# Stepwise mutation of a minibinder against a Kp4 domain protein

The target was a killer toxin Kp4 domain-containing protein, and the sequence used may represent just one domain of it.

Target sequence: MHYALAISALLSTASALGINCRGSGFCNINNASLNDVLTQAKQLVARGQGDHFWPEHVQIACASGQYGSICAFFQNGASGTTTRAIDLIQGIIDHGCTQCGSIPTNPGNNVDSGELTVNYVQNPCCNGNCYCPV

Starting binder, 63 residues: QHFHFKNAAEAIAYFKQNGMTEPAEAFEKALKAEAEQGDAYMSEQDMLKEFLKILKKILKKKQ

A model of the two together, with the target as the first chain:
Amino acid sequence: MHYALAISALLSTASALGINCRGSGFCNINNASLNDVLTQAKQLVARGQGDHFWPEHVQIACASGQYGSICAFFQNGASGTTTRAIDLIQGIIDHGCTQCGSIPTNPGNNVDSGELTVNYVQNPCCNGNCYCPV
Amino acid sequence: QHFHFKNAAEAIAYFKQNGMTEPAEAFEKALKAEAEQGDAYMSEQDMLKEFLKILKKILKKKQ
């Protein structure tokens, strides 16, 4: 009965995150561009893959910088088509992000209920600025 | 793995002392950026592993 719960200072508000520019610390030194990821995702549409369905955690498109690659993918239970992913990547860019970021896929502006993210990955689907194989 | 570092700070110090200051300073910036977010996307050990992988690529190109 005498335990002091100092846990209240650890209250995370991660579930309150809407559109954000967060990602791996490698995002900040890599200098790969979100615009290049968007360009590569649009190449999938040019190749007739606009309606291709991307499961959660499957990389869609990538850009490379000095220290590796950033890639777009759905997470936190989200999935969708290439055209959906393009709209969401554009939303991250419109928010003011340049190198990494995330956007909710569902109403309520909460990434914990599903998101499209662009983040540094250790094992990109392809080398350079590229779209992932279908 | 040919390097035996206990933590990222030890690796950074080693590479600064051995003529790899630019990549070591970049790795310092990445660690600082990771910590500033409040939620880590990669552990320090995973970031160190990735940095050593990248550094091996850089060293191979200079040989």

The site on the target comprised the R22–G25 loop, helical residues F26 and I29, strand residues N119 and Y120, and loop residues Y67, Q122 and N123. The binder faced it with helices 2 and 3 and their connecting loop.

All structures and binding changes here were predicted by a computational model, not observed experimentally. Each step mutated the working design, meaning the best binder so far, and was compared with it.

## Step 1: E34→R and K53→G

Binder E34, in helix 2, hydrogen-bonded to the backbone of target G25, and K53, in helix 3, to that of target Q122. The variant was far less likely to bind, by the model. It could not be placed reliably, perhaps because arginine fitted poorly against the target loop or glycine loosened helix 3.

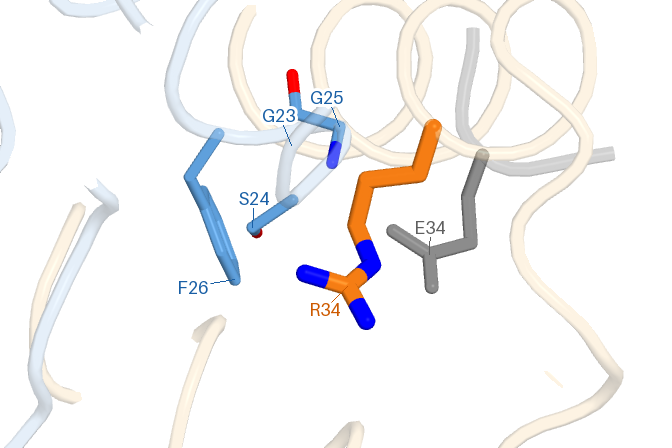
E34→R laid onto the earlier pose near target G23–F26, with the old side chain gray, the new one orange and target residues blue. Here and below, any dashes link polar atoms that lie close in one sampled model; the text counts only contacts that most of the models share.

## Step 2: G38→L and E50→L

Binder loop residue G38 had no lasting contact, whereas E50 in helix 3 lay against target F26, Y120 and Q122 and hydrogen-bonded to Y120. The pair underperformed badly in silico, and no dependable complex emerged. Leucine cannot make that side-chain hydrogen bond, and replacing glycine may also have strained the loop.

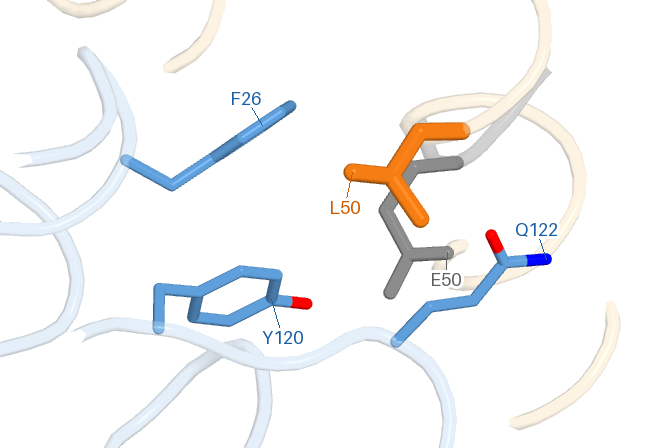
E50→L with target F26, Y120 and Q122.

## Step 3: A26→S and E34→K

In helix 2, A26 touched target Y67 and E34 bonded to the backbone of target G25. These mutations were expected to hurt greatly, and the binding arrangement became uncertain. Lysine, like arginine, cannot replace glutamate as a hydrogen-bond acceptor, a plausible explanation although neither was tried alone.

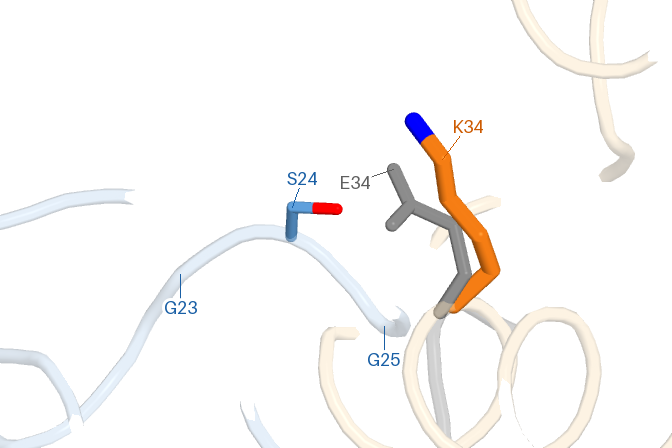
E34→K laid onto the earlier pose beside target G23, S24 and G25.

## Step 4: D46→E and K57→R

In helix 3, D46 grazed target Q122 and K57 made no consistent contact. The variant was superior by the score and became the working design.

E46 still only grazed Q122, while R57 hydrogen-bonded to the backbone of target Y67. Binder A26 gained packing against target I29, and binder I54 against target F26. Arginine's reach and glutamate's greater helix preference may have improved the fit together.

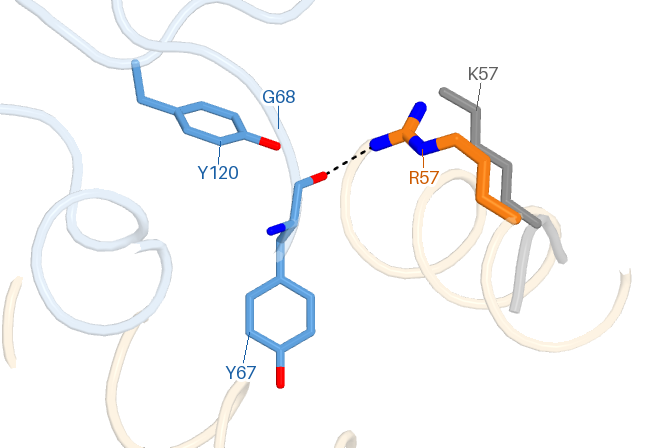
K57→R with target Y67, G68 and Y120.

## Step 5: H2→D, A8→S and Q17→A

H2, near the binder's N-terminus, and A8 and Q17, in helix 1, had no regular target partners. The variant underperformed in silico and was dropped. The new residues also stayed off the target, so contacts did not explain the loss. Serine may have destabilized helix 1.

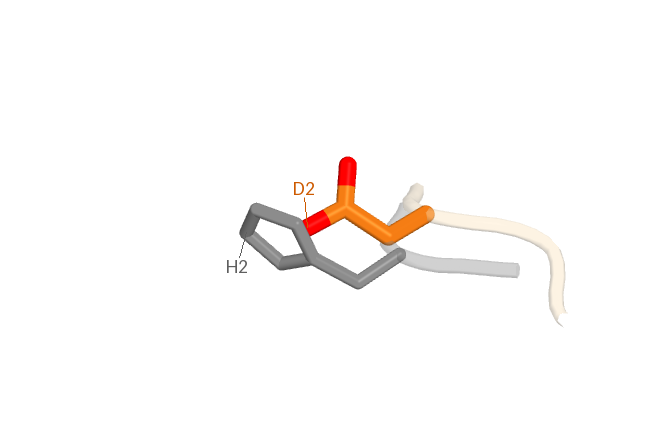
H2→D, with no target residue near enough to draw.

## Step 6: E36→A and D39→G

E36 in helix 2 lacked a stable contact, while binder loop residue D39 formed a salt bridge with target R22. By the model, the variant was more likely to bind, and both mutations were carried forward.

Neither new residue engaged the target, so the salt bridge was evidently dispensable here. Binder M47 gained contact with target G25, while binder A33 left target N28. A more flexible loop or reduced negative charge may have helped the binder settle.

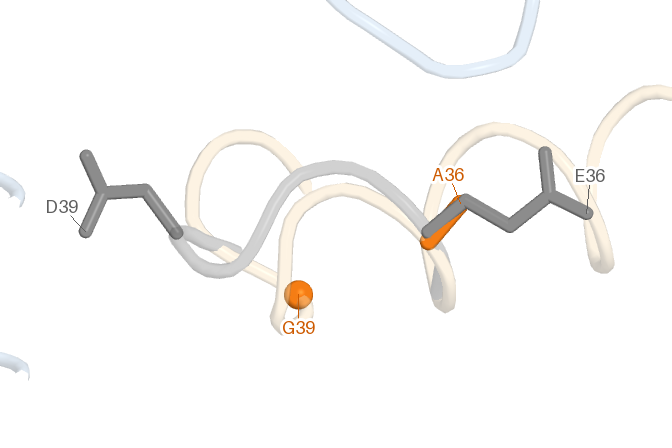
D39→G and E36→A, with the old binder laid onto the new pose and no target residue within drawing range.

## Step 7: H2→D and A40→K

Neither H2 nor A40, both in binder loops, consistently touched the target. Predicted binding was essentially unchanged, and the working design stood. The replacements found no partners either, suggesting that these positions tolerated charge.

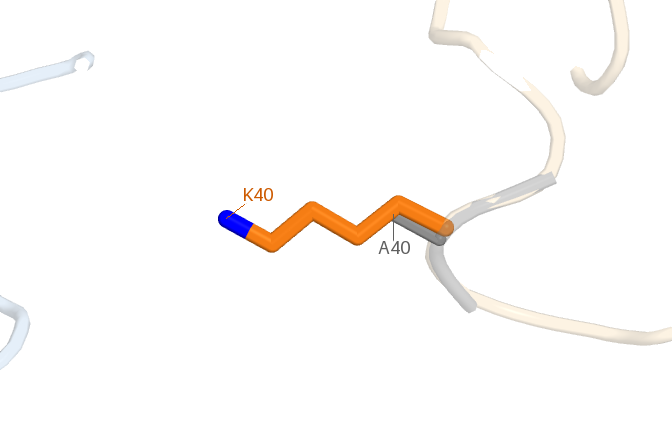
A40→K, with no target residue close enough to show.

## Step 8: R57→K and K62→L

In helix 3, R57 bonded to the backbone of target Y67, and K62 lay outside the interface. The variant was comparable by the score and was not adopted. K57 merely brushed Y67, and L62 made no lasting contact. The arginine's hydrogen bond therefore seemed to matter little, unless L62 offset its loss.

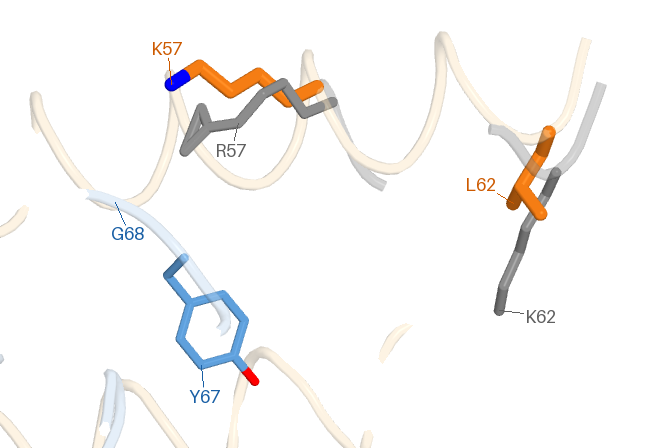
R57→K and K62→L with target Y67 and G68.

## Step 9: Y41→D and I54→M

Binder loop residue Y41 rested on target R22, G23 and S24, and I54 in helix 3 on target F26 and Y67. The result was far inferior by the score.

D41 hydrogen-bonded to target N119 but no longer packed against R22, and neither did binder Q37. M54 kept isoleucine's partners and added target Y120. The new contacts may not have compensated for losing an aromatic ring against the arginine.

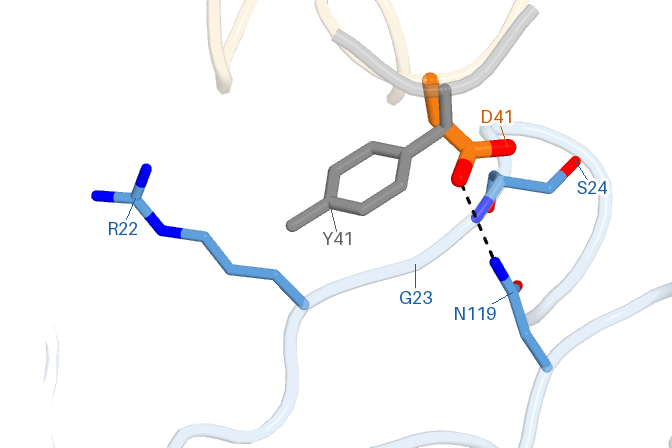
Y41→D with target R22, G23, S24 and N119.

## Step 10: F27→Y, M42→R and E50→Q

Binder F27 in helix 2, M42 in the loop and E50 in helix 3 all touched target F26. M42 also met target S24 and Q122, and E50 target Y120 and Q122. In silico, the combination underperformed by a wide margin.

Q50 preserved glutamate's contacts, but Y27 scarcely reached F26. R42 left F26 and Q122, bonding instead to the backbone of target Y120. Poorer nonpolar cover over F26 was a likely cause.

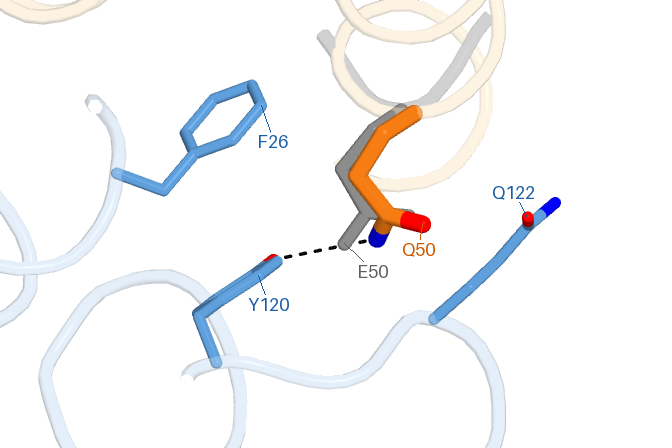
E50→Q with target F26, Y120 and Q122.

## Step 11: A26→Q and A30→M

On helix 2, A26 sat against target I29 and Y67, and A30 against target G25, F26 and I29. Enlarging both was expected to hurt severely.

The new side chains kept those partners, and binder A33 and F51 gained contacts. However, binder F27, M47 and K53 lost their respective contacts with target F26, G25 and Q122. The added bulk probably shifted a closely seated helix.

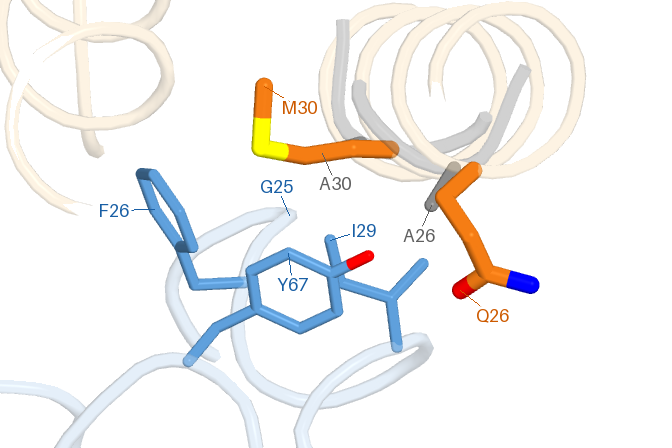
A30→M and A26→Q with target G25, F26, I29 and Y67.

## Step 12: Q17→A, L55→I and K62→L

Q17 in helix 1 and L55 and K62 in helix 3 had no persistent target contacts. This variant outperformed the working design in silico and replaced it.

The new residues remained outside the interface, and binder I54 lost contact with target F26, so contacts did not account for the gain. An effect on the binder's own fold was possible. Q17→A had also appeared in step 5 and K62→L in step 8, but no variant isolated any of the three.

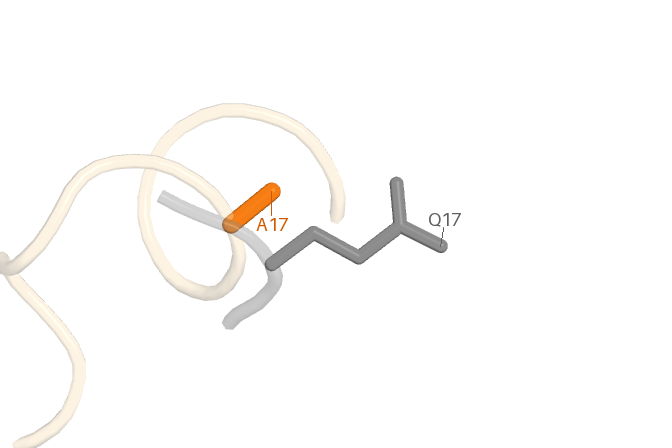
Q17→A, with no target residue near enough to appear.

## Step 13: P23→Y and Y41→D

P23 in helix 2 skimmed target Y67. Binder Y41 lay on target R22, G23 and S24, and by now also hydrogen-bonded to R22. Binding became less likely, by the model.

Y23 packed against Y67, binder A26 lost target I29, and D41 again exchanged R22 for target N119. This second loss involving D41 supported a role for the tyrosine, without isolating it.

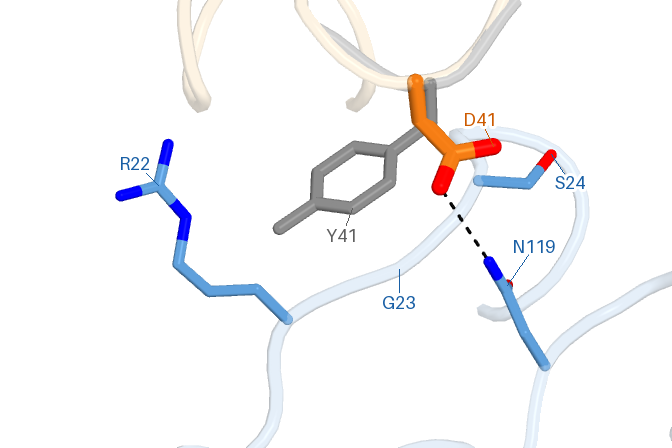
Y41→D beside target R22–S24 and N119.

## Step 14: H2→N and E46→D

Binder H2 had no fixed partner, while E46 in helix 3 now bonded through its backbone to target Q122. The variant performed about equally in silico, leaving the working design in place. N2 stayed unengaged and binder M42 lost target S24. D46 kept the bond, presumably because it did not involve the side chain.

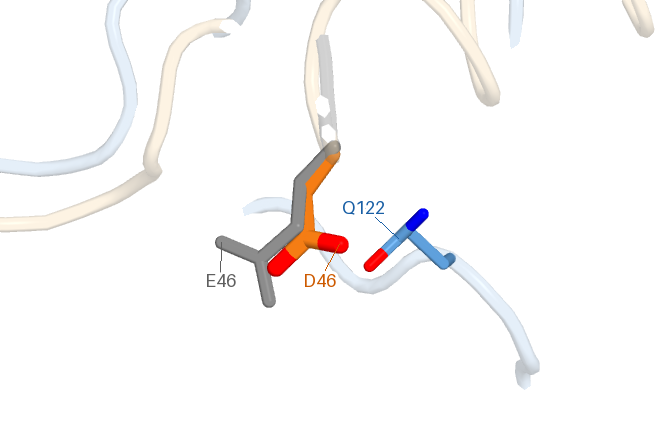
E46→D with target Q122.

## Step 15: Q37→Y, E50→T and I54→Y

Q37 in helix 2 touched target R22 and bonded to the backbone of target G23. In helix 3, E50 met target F26, Y120 and Q122, and I54 met target Y67. By the score, the variant was greatly inferior.

Y37 kept R22 but lost the hydrogen bond, and T50 reached only F26. Y54 spread onto target Q66, while binder A26, K29 and E46 lost contacts. Missing hydrogen bonds and crowding near Y67 may both have contributed.

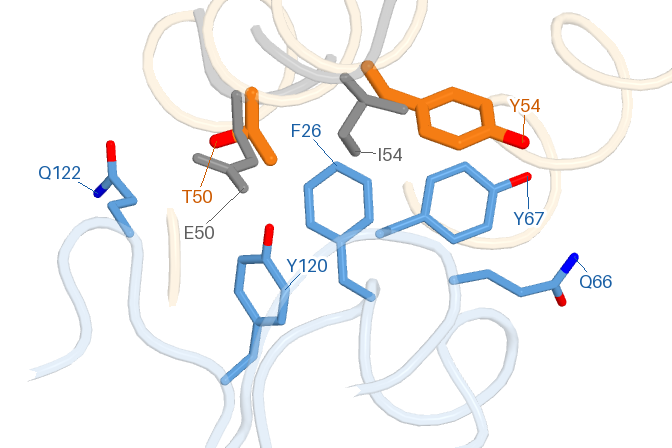
E50→T and I54→Y with target F26, Q66, Y67, Y120 and Q122.

## Step 16: Y41→L and M47→F

Binder Y41 covered target R22–S24 and bonded to R22, while M47 in helix 3 lay against target G25 and F26. The pair was expected to do substantial harm.

L41 retained only G23 and F47 only F26. Binder F27 gained target I29 and Y67, but binder M42 lost target S24. Leucine probably covered the target loop poorly, and a rigid ring may have fitted less well than flexible methionine.

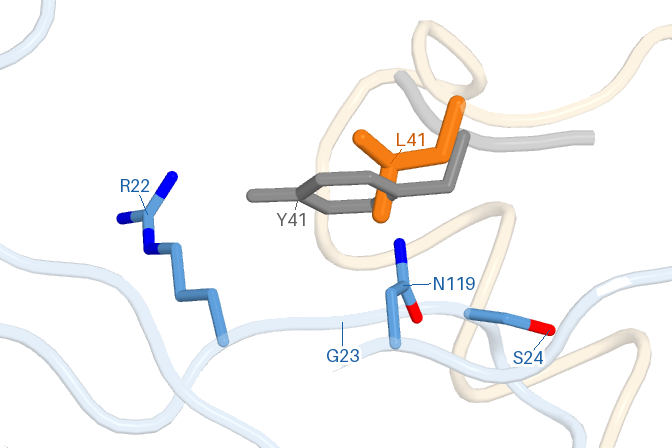
Y41→L with target R22, G23, S24 and N119.

## The final design and what the predictions favored

The best design came from step 12 and was far more likely to bind than the start, by the model. It carried Q17→A, E36→A, D39→G, D46→E, L55→I, K57→R and K62→L, and its interface was predicted with confidence.

Final sequence: QHFHFKNAAEAIAYFKANGMTEPAEAFEKALKAEAAQGGAYMSEQEMLKEFLKIIKRILKKLQ

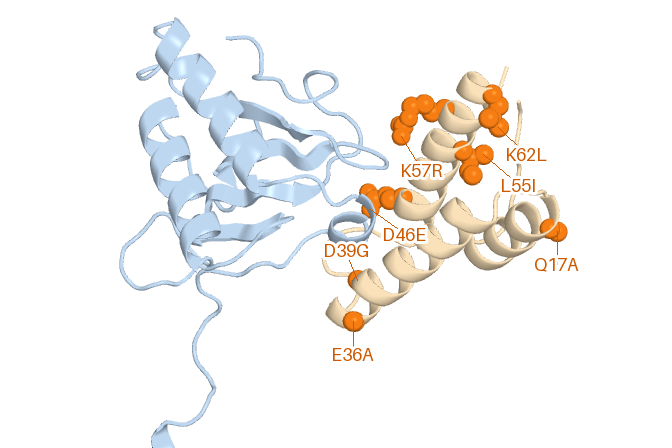
The final complex, with the target pale blue, the binder pale orange and side chains differing from the start as orange spheres.

Because mutations always came in groups, preferences at single positions remained inferences. The predictions favored nonpolar cover for target F26 from binder F27, M42 and M47. They also favored small side chains at binder positions 26 and 30, where helix 2 approached closely, and a moderately sized hydrophobic residue at binder position 54, beside target Y67.

Around that patch, the model preferred polar groups with suitable reach: binder E34 and Q37 for the target backbone at G25 and G23, binder E50 for target Y120, and binder K53 for the backbone of target Q122. Binder Y41 supplied both an aromatic face and a hydrogen bond to target R22.

The changes to avoid, according to the predictions, were positive charge at binder position 34 or 42, bulk at 26 and 30, loss of the ring at 41, and a short or nonpolar side chain at 50. New contacts elsewhere did not rescue variants that disturbed these positions.